Fitting a nanobody to ribosomal protein bS6

How can a few protein loops grip a surface that mixes greasy side chains with charged ones? The target is small ribosomal subunit protein bS6 from Erysipelotrichaceae. Its strands present methionine, valine and aromatic rings among glutamate and arginine, and a neighboring loop adds more rings and polar groups. A binder has to cover the nonpolar parts without crowding them or leaving polar atoms buried and unpaired.

Target sequence: MNKYELMYIVNVNLDDAETAETIERMHAILTDNGATIDKVDEWGLREFAYEINFQKQGYYVVTTFTSGPEAVSEFRRLARINKRLVRHMIVRLDREN

Starting binder, a 124-residue nanobody: EVQLVESGGGLVQPGGSLRLSCAASGRGSVFGLMGWYRQAPGKGRELVAGILTPMDITGYADSVKGRFTISRDNAKNTLYLQMNSLRPEDTAVYYCAFSDGSKLSVDEKYFKYWGQGTLVTVSS

Co-folded model of the target and the binder:
Amino acid sequence: MNKYELMYIVNVNLDDAETAETIERMHAILTDNGATIDKVDEWGLREFAYEINFQKQGYYVVTTFTSGPEAVSEFRRLARINKRLVRHMIVRLDREN
Amino acid sequence: EVQLVESGGGLVQPGGSLRLSCAASGRGSVFGLMGWYRQAPGKGRELVAGILTPMDITGYADSVKGRFTISRDNAKNTLYLQMNSLRPEDTAVYYCAFSDGSKLSVDEKYFKYWGQGTLVTVSS
């Protein structure tokens, strides 16, 4: 079991209900494949749009989770084909040295 | 805790170029917003550029767009600001800052870690 941080960006074209549904579905992929969600930080959209001109707009979510390799693999597979996601990245956290 | 150390400031003529560096050390969240702020004499601090790590999604204030480029070298854990076509109004102390926060914001109150600053003077 390893600890991971995941960031994914939900398409800005979705309304609030569609965004919430997408978040729920993406996290269900992890939990259905044996992951435990440790923390969810919804960074959102608004501050990118107003304060500096970031090159990518979207609803940013950062999720920390603990899992084996199956949850990571399945998340990556489904996220790549999900039209509601702009981008995602999963990083394994370093062990305490 | 994250430690940030800026370098690369100095005196440069208008139209010139300068590259600032910010060496980061310590542990923080993998995902975070790093940025460069500046503070001119007698003025408040303003954000000039940000980068969302590790995806390297960048953003710029209108005042520097097209002239400044933010980047980083993940292997060296170093943030850079390339400043081209410098103007006297770019004169300021430049600070790098890092937020691993629960809210993605360019508001300076959400940046937890700050460097000591490096002075850039643009003058003939």
């Amino acid at each position: 079991m390893n600890k991971y941080e995941l960031m994914y960006i939900v398409n800005v074209n979705l309304d609030d209900a569609e965004t919430a549904e997408t978040i729920e579905r993406m996290h269900a992929i992890l939990t259905d494949n044996g992951a435990t969600i440790d923390k969810v930080d919804e960074w959102g959209l608004r501050e990118f749009a107003y304060e500096i001109n970031f090159q990518k707009q979207g609803y940013y979510v950062v999720t920390t989770f603990t899992s084996g390799p199956e949850a990571v693999s399945e998340f990556r597979r489904l996220a790549r084909i999900n039209k509601r996601l702009v981008r995602h990245m999963i990083v394994r956290l370093d062990r305490e040295n | 805790e994250v430690q940030l150390v800026e370098s690369g400031g100095g005196l440069v003529q208008p139209g010139g170029s300068l590259r600032l560096s910010c060496a980061a050390s310590g542990r923080g969240s993998v995902f975070g917003l790093m940025g460069w702020y500046r503070q001119a004499p007698g003025k408040g601090r303003e954000l000039v550029a940000g980068i969302l790590t590790p995806m390297d999604i960048t953003g710029y204030a209108d005042s520097v767009k097209g002239r400044f480029t933010i980047s980083r070298d993940n292997a060296k854990n170093t943030l850079y600001l390339q400043m081209n076509s410098l103007r006297p109004e770019d004169t300021a102390v430049y600070y790098c800052a890092f937020s691993d926060g629960s809210k993605l914001s360019v508001d300076e109150k959400y940046f937890k870690y700050w460097g000591q600053g490096t002075l850039v003077t643009v003058s003939s």

Numbering runs sequentially along each chain and follows no antibody scheme. The nanobody's binding loops are CDR1, CDR2 and CDR3. All structures and effects on binding here are a model's predictions, not measurements. Each design is made from the baseline, the best design so far, and compared with it. Substitutions are always in the binder, and target residues are identified as such.

1. Problem: What does V106W, in CDR3, do to the starting design? Solution: It is predicted to improve binding, and becomes the baseline. V106 lies against target E51 and I52, whereas W106 rests on target I52 and F54. Binder I57 gains contact with target Q55, and binder L33 loses target F54. The broad indole ring probably covers this nonpolar part of the target loop better than a short valine can.

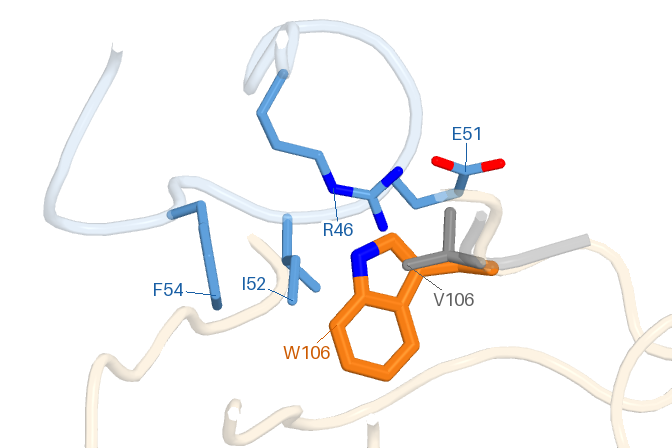
V106W beside target R46, E51, I52 and F54, with the old side chain gray, the new one orange and target residues blue. Dashes in these pictures mark polar contacts in a single prediction; the text goes by what most predictions agree on, which may be fewer bonds.

2. Problem: How does L52P, in CDR2, fare? Solution: It ranks far worse. L52 nestles among target M7, W43, F54 and Y60, and with proline the model finds no reliable binding arrangement. Leucine's reach into this largely aromatic cluster appears to matter. Proline is shorter, and may also distort the backbone.

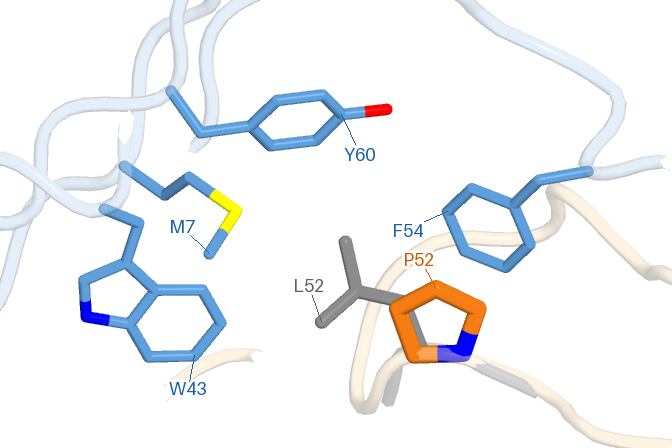
L52P, laid onto the earlier pose, with target M7, W43, F54 and Y60.

3. Problem: What follows from F31L, in CDR1? Solution: The design is predicted to bind more weakly. F31 spans target E5, L6, M7, W43 and M89. Leucine keeps E5 and M7 and finds target V62, but gives up the rest. Binder P54 gains target V91, while contacts with target L93, Q55 and N53 disappear elsewhere. Being hydrophobic seems insufficient here, since the flat phenyl ring covers more of the strands.

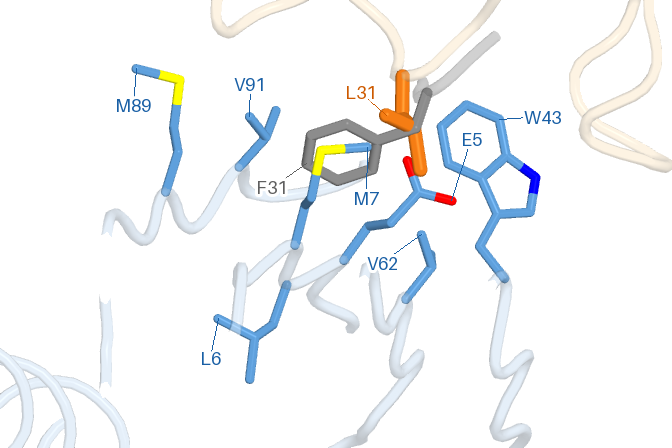
F31L among target E5, L6, M7, W43, V62 and M89.

4. Problem: What is the effect of I57N, in CDR2? Solution: The calculation disfavors it. I57 touches target F54, Q55 and K56, and asparagine retains only F54. Although binder F31 gains target V62, binder M55 loses target H88, and the backbone hydrogen bonds from binder T58 to target Q55 and binder Y60 to target N53 are lost. Isoleucine's nonpolar bulk may help hold this stretch against the target loop.

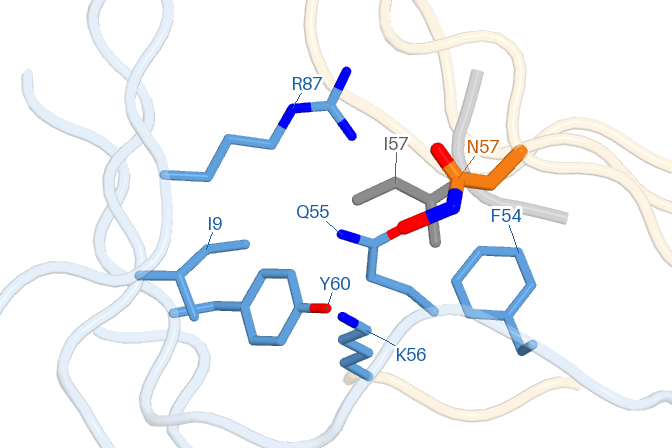
I57N near target F54, Q55 and K56.

5. Problem: How does V30L, in CDR1, compare with the baseline? Solution: It ranks worse. V30 sits on target V91 and L93, but leucine makes no lasting contact, and neighboring binder F31 loses target M89. The compact, beta-branched valine probably fits a spot where a longer side chain cannot settle.

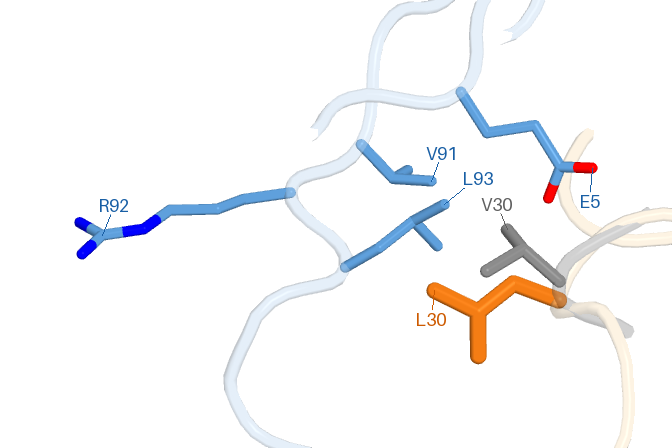
V30L near target E5, V91 and L93.

6. Problem: What happens with G59L + G101I, in CDR2 and CDR3? Solution: The pair is predicted to impair binding severely. G59 only grazes target I52, N53 and F54, and G101 grazes target W43. With both replaced, no dependable complex emerges. A glycine with little contact may still be what allows a close approach, though either substitution could be responsible.

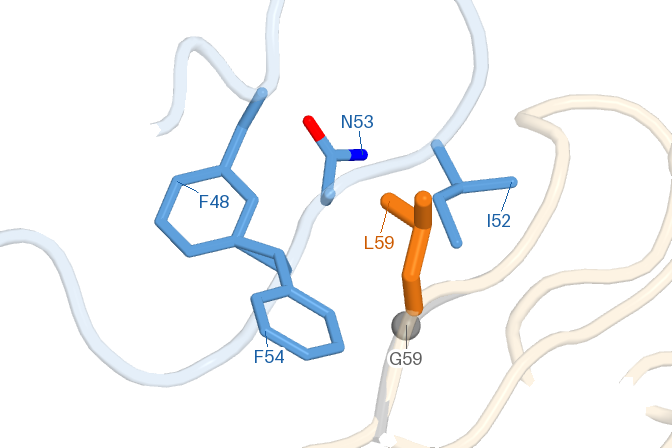
G59L, laid onto the earlier pose, with target F48, I52, N53 and F54.

7. Problem: How does V30A + F31Y + T58P, across CDR1 and CDR2, fare? Solution: It is strongly disfavored by the calculation. The model can no longer place the binder with confidence. Alanine trims the side chain that meets target V91 and L93, tyrosine adds a hydroxyl to the ring over target M7 and M89, and proline removes the backbone NH at a position hydrogen-bonded to target Q55. This design cannot separate their effects.

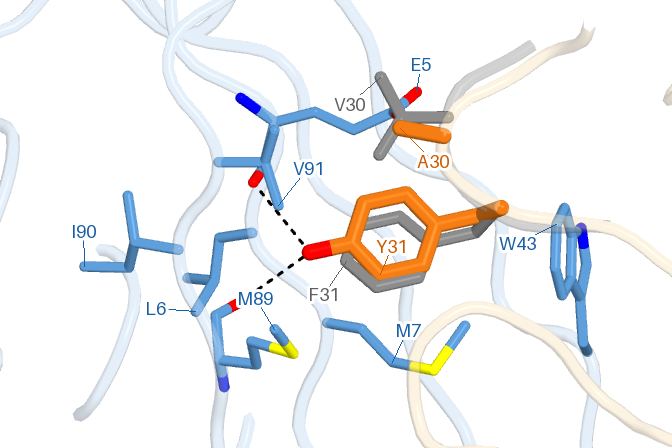
F31Y and V30A near target E5, M7, W43, M89 and V91.

8. Problem: What does F31Y do on its own? Solution: It ranks far worse. The phenylalanine's seat on target E5, L6, M7, W43 and M89 gives way to an uncertain pose, so this substitution is enough to produce an outcome like that of design 7. The hydroxyl probably lacks room or a hydrogen-bond partner. Together with F31L, this suggests a site closely matched to phenylalanine.

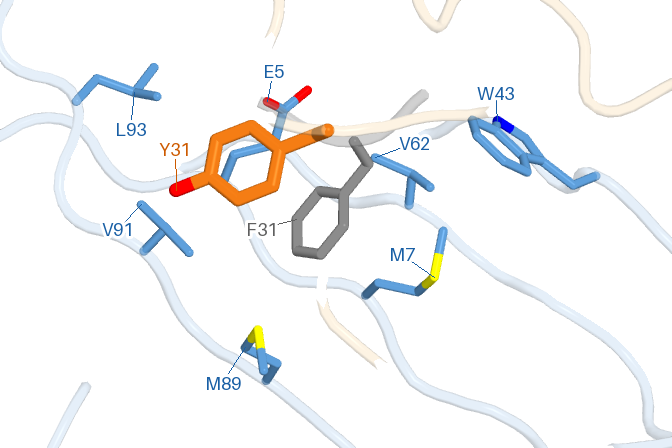
F31Y, laid onto the earlier pose, with target E5, M7, W43, V62 and M89.

9. Problem: What comes of L52A + P54K, both in CDR2? Solution: Predicted binding is much weaker, with no trustworthy pose. Alanine removes most of the side chain lodged among target M7, W43, F54 and Y60, while lysine puts a charge where proline meets target M89. Losing the leucine is a plausible cause, given L52P, but the lysine may contribute.

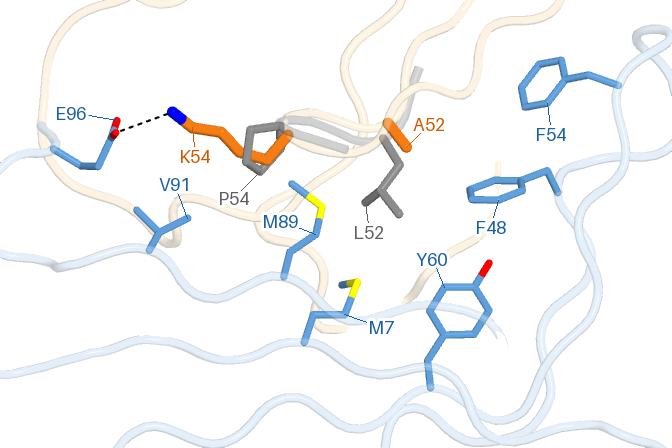
L52A and P54K with target M7, F48, F54, Y60 and M89.

10. Problem: How does S29Y + G50M, in CDR1 and CDR2, compare? Solution: The design ranks worse. S29 lightly touches target E5, and tyrosine finds no stable partner. M50 merely brushes target I52 and F54, as glycine does, while binder I57 trades target Q55 for target Y60. The extra bulk brings no firm contact of its own, but these small changes do not clearly explain the decline.

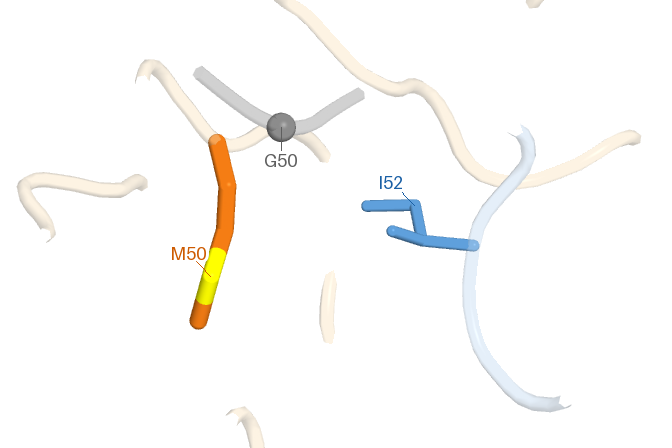
G50M beside target I52.

11. Problem: What is the effect of G59M, in CDR2? Solution: The calculation strongly disfavors it. Glycine's glancing contact with target I52, N53 and F54 is replaced by a complex the model cannot settle on. Even a flexible side chain seems hard to accommodate at this length, probably because the target loop passes so close in this pose.

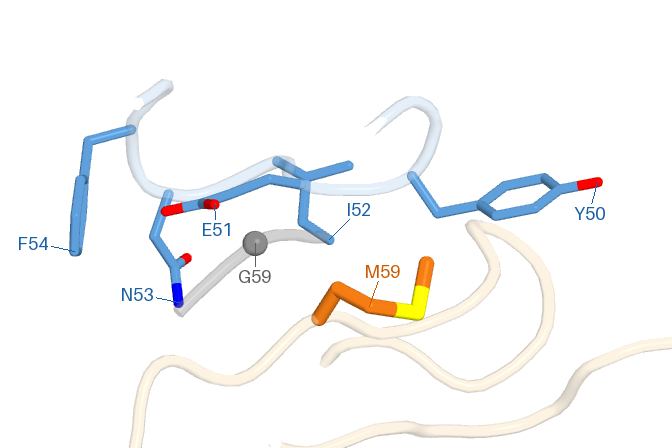
G59M near target I52, N53 and F54.

12. Problem: How does G59Y, at the same position, fare? Solution: It is predicted to bind far more weakly. An aromatic ring might in principle pair with target F54 or cover target I52, yet no convincing arrangement appears. Lack of room for a large side chain would account for both this result and the methionine one.

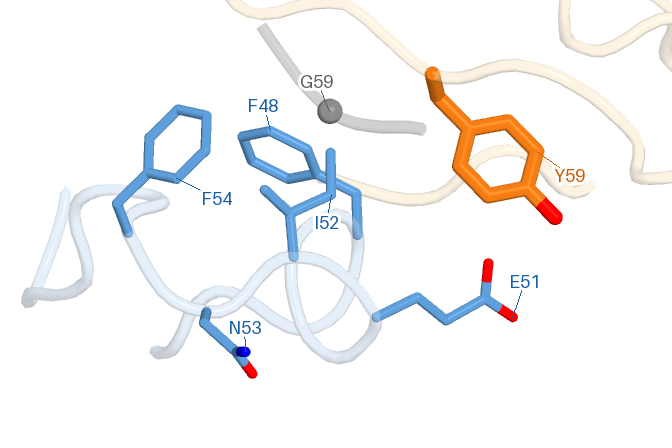
G59Y near target F48, I52, N53 and F54.

13. Problem: What follows from R27M + G59R + S105R, one substitution in each CDR? Solution: The combination ranks far worse, and its pose is unreliable. In the baseline, R27 just reaches target R95, G59 skims the target loop, and S105 just reaches target R46. Another long side chain at binder position 59 is a likely cause. An arginine near target R46 could also be repelled, and neither effect is isolated.

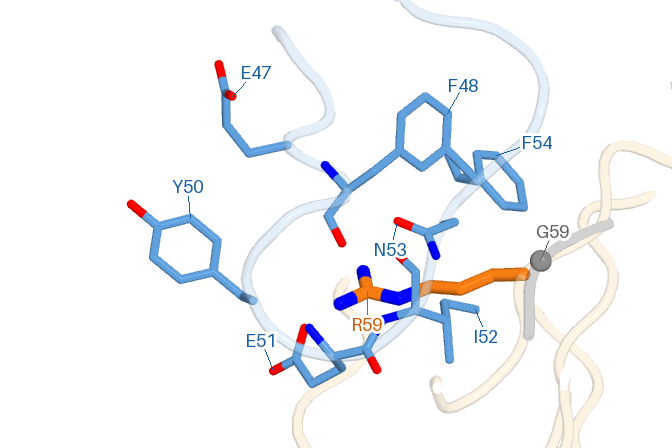
G59R, laid onto the earlier pose, with target E51, I52, N53 and F54.

14. Problem: What does K103R + L104P + S105G do in CDR3? Solution: It is favored by the calculation, and all three substitutions enter the baseline. Position 103 has no persistent target contact either way. L104 lies on target W43, R46 and Y60, whereas P104 lies on target W43 and F48 and keeps the backbone hydrogen bond to R46. The light touch at position 105 moves from target R46 to F48, and binder L52 loses target F54. Rigid proline beside flexible glycine may shape a better-fitting turn, but no single substitution can be credited.

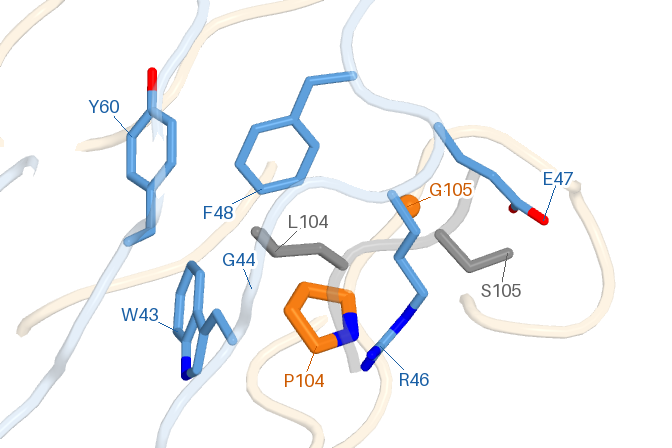
L104P and S105G near target W43, R46, F48 and Y60.

15. Problem: How does P104F, in that CDR3 turn, compare? Solution: It is predicted to impair binding greatly. Phenylalanine keeps target W43 and reaches target D41, but loses proline's contact with target F48 and its backbone hydrogen bond to target R46. Since both leucine and proline support that bond, the bulkier ring probably pushes the turn out of position.

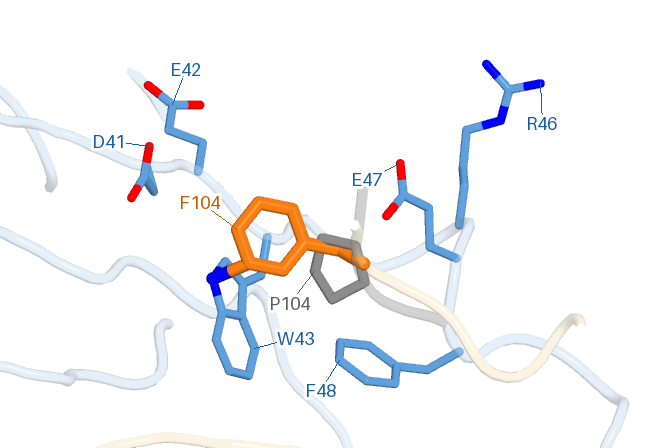
P104F with target D41, W43, R46 and F48.

16. Problem: What happens with G32I + I57L, in CDR1 and CDR2? Solution: The design ranks far worse. G32 sits at the fringe of target W43, and I57 rests on target F54, Q55 and K56. The variant has no well-defined pose. Isoleucine may crowd the space next to binder F31, or leucine's different branching may fit the target loop poorly. The pair leaves this open.

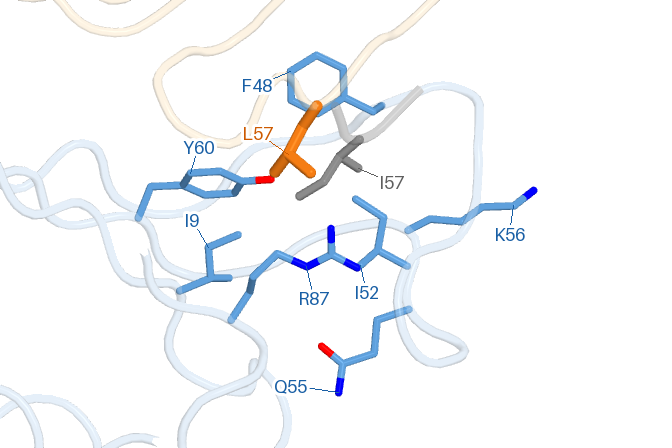
I57L near target F48, I52, Q55, K56 and Y60.

17. Problem: What comes of P54G + G59N, both in CDR2? Solution: The design is predicted to bind more tightly, and becomes the baseline. G54 only skims target M89, on which proline rests, while N59 packs against target A49 in place of glycine's faint contacts with target I52, N53 and F54. The whole pose shifts. Binder L33 and L52 gain target F48, and binder M55 gains target I9. In exchange, binder V30 loses target L93, binder L47 loses target I52, and binder T58 loses its backbone bond to target Q55. Asparagine is smaller than the other replacements tried at position 59, and glycine at 54 may let CDR2 adjust around it, but neither is tested alone.

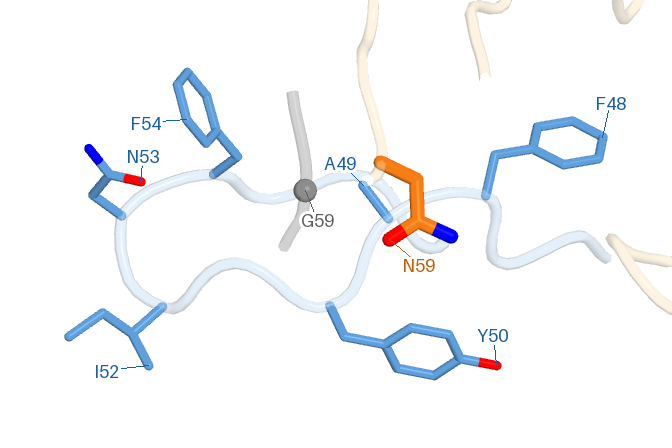
G59N near target F48, A49, I52, N53 and F54.

18. Problem: What is the effect of I57S, in CDR2? Solution: It is heavily disfavored by the calculation. Serine gives up isoleucine's packing on target K56 for a hydrogen bond to target R87, and the binder moves. Binder L52 loses target Y60, N59 loses target A49, and P104 loses target R46. As with I57N, a polar side chain seems a poor replacement for this nonpolar support, even when it finds a partner.

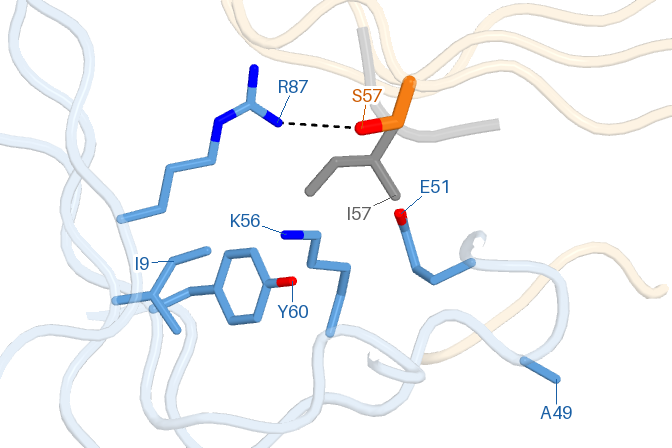
I57S near target A49, K56, Y60 and R87.

19. Problem: How does D100N + G101L + R103Y, in CDR3, fare? Solution: It ranks far worse. N100 drops aspartate's faint contact with target W43. L101 loses glycine's backbone hydrogen bond to target R46, although Y103 forms one where arginine only brushes that residue. Binder I57 gains target F48, but binder N59 loses target A49 and binder W106 loses its hydrogen bond to the backbone of target F48. The turn may need glycine's flexibility at 101, though that substitution is not isolated.

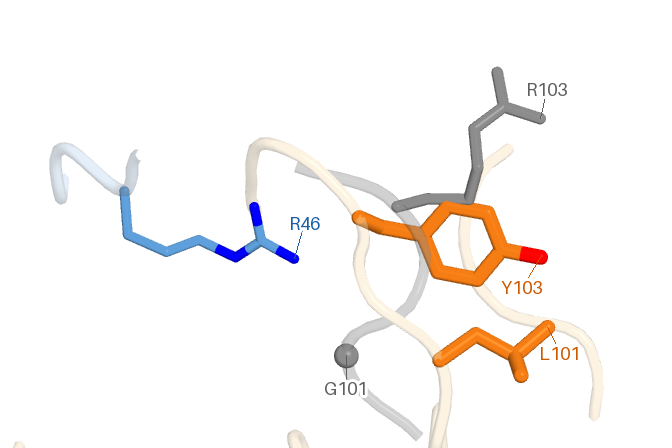
G101L and R103Y beside target R46, with the old binder laid onto the new pose.

The best design overall is design 17, which carries P54G + G59N + K103R + L104P + S105G + V106W. It ranks far better than the start, and its interface is predicted with confidence.

Final sequence: EVQLVESGGGLVQPGGSLRLSCAASGRGSVFGLMGWYRQAPGKGRELVAGILTGMDITNYADSVKGRFTISRDNAKNTLYLQMNSLRPEDTAVYYCAFSDGSRPGWDEKYFKYWGQGTLVTVSS

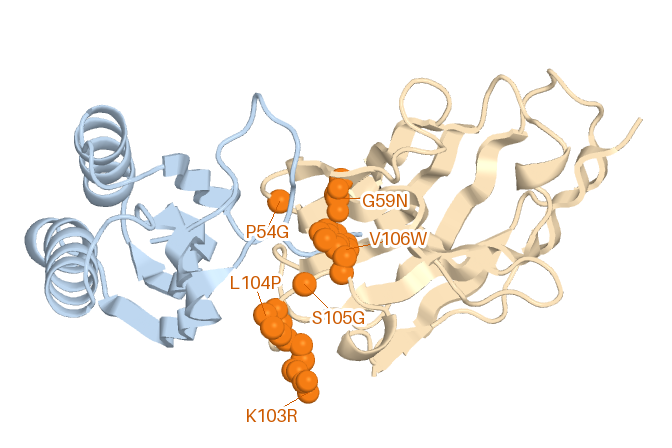
The final complex, with the target pale blue, the binder pale orange and the side chains that differ from the start as orange spheres.

The predictions favor closely fitted nonpolar side chains over the target's strands. Binder position 31 wants phenylalanine, covering target E5, L6, M7, W43, V62 and M89, and position 52 wants leucine among target M7, W43, F48 and Y60. Binder M55, never varied, spans target M7, I9 and R87 to M89. Compact V30 on target V91 and nonpolar I57 on target K56 flank this core, and binder S29 and the V30 backbone hydrogen-bond to target E5.

Along the target loop, the calculation favors tryptophan at binder position 106, which in the final pose joins binder L33 on target F48 and hydrogen-bonds to its backbone. It also favors a CDR3 turn in which the backbone of G101 and S102 bonds to target R46, with P104 packed alongside. Asparagine at 59, against target A49, is supported only together with glycine at 54.

The predictions argue against tyrosine or leucine at binder position 31, leucine at 30, proline at 52, small polar residues at 57, large side chains at 59 and phenylalanine at 104. Adding bulk at glycines 32, 50 and 101 also looks risky, though that evidence comes only from combined substitutions.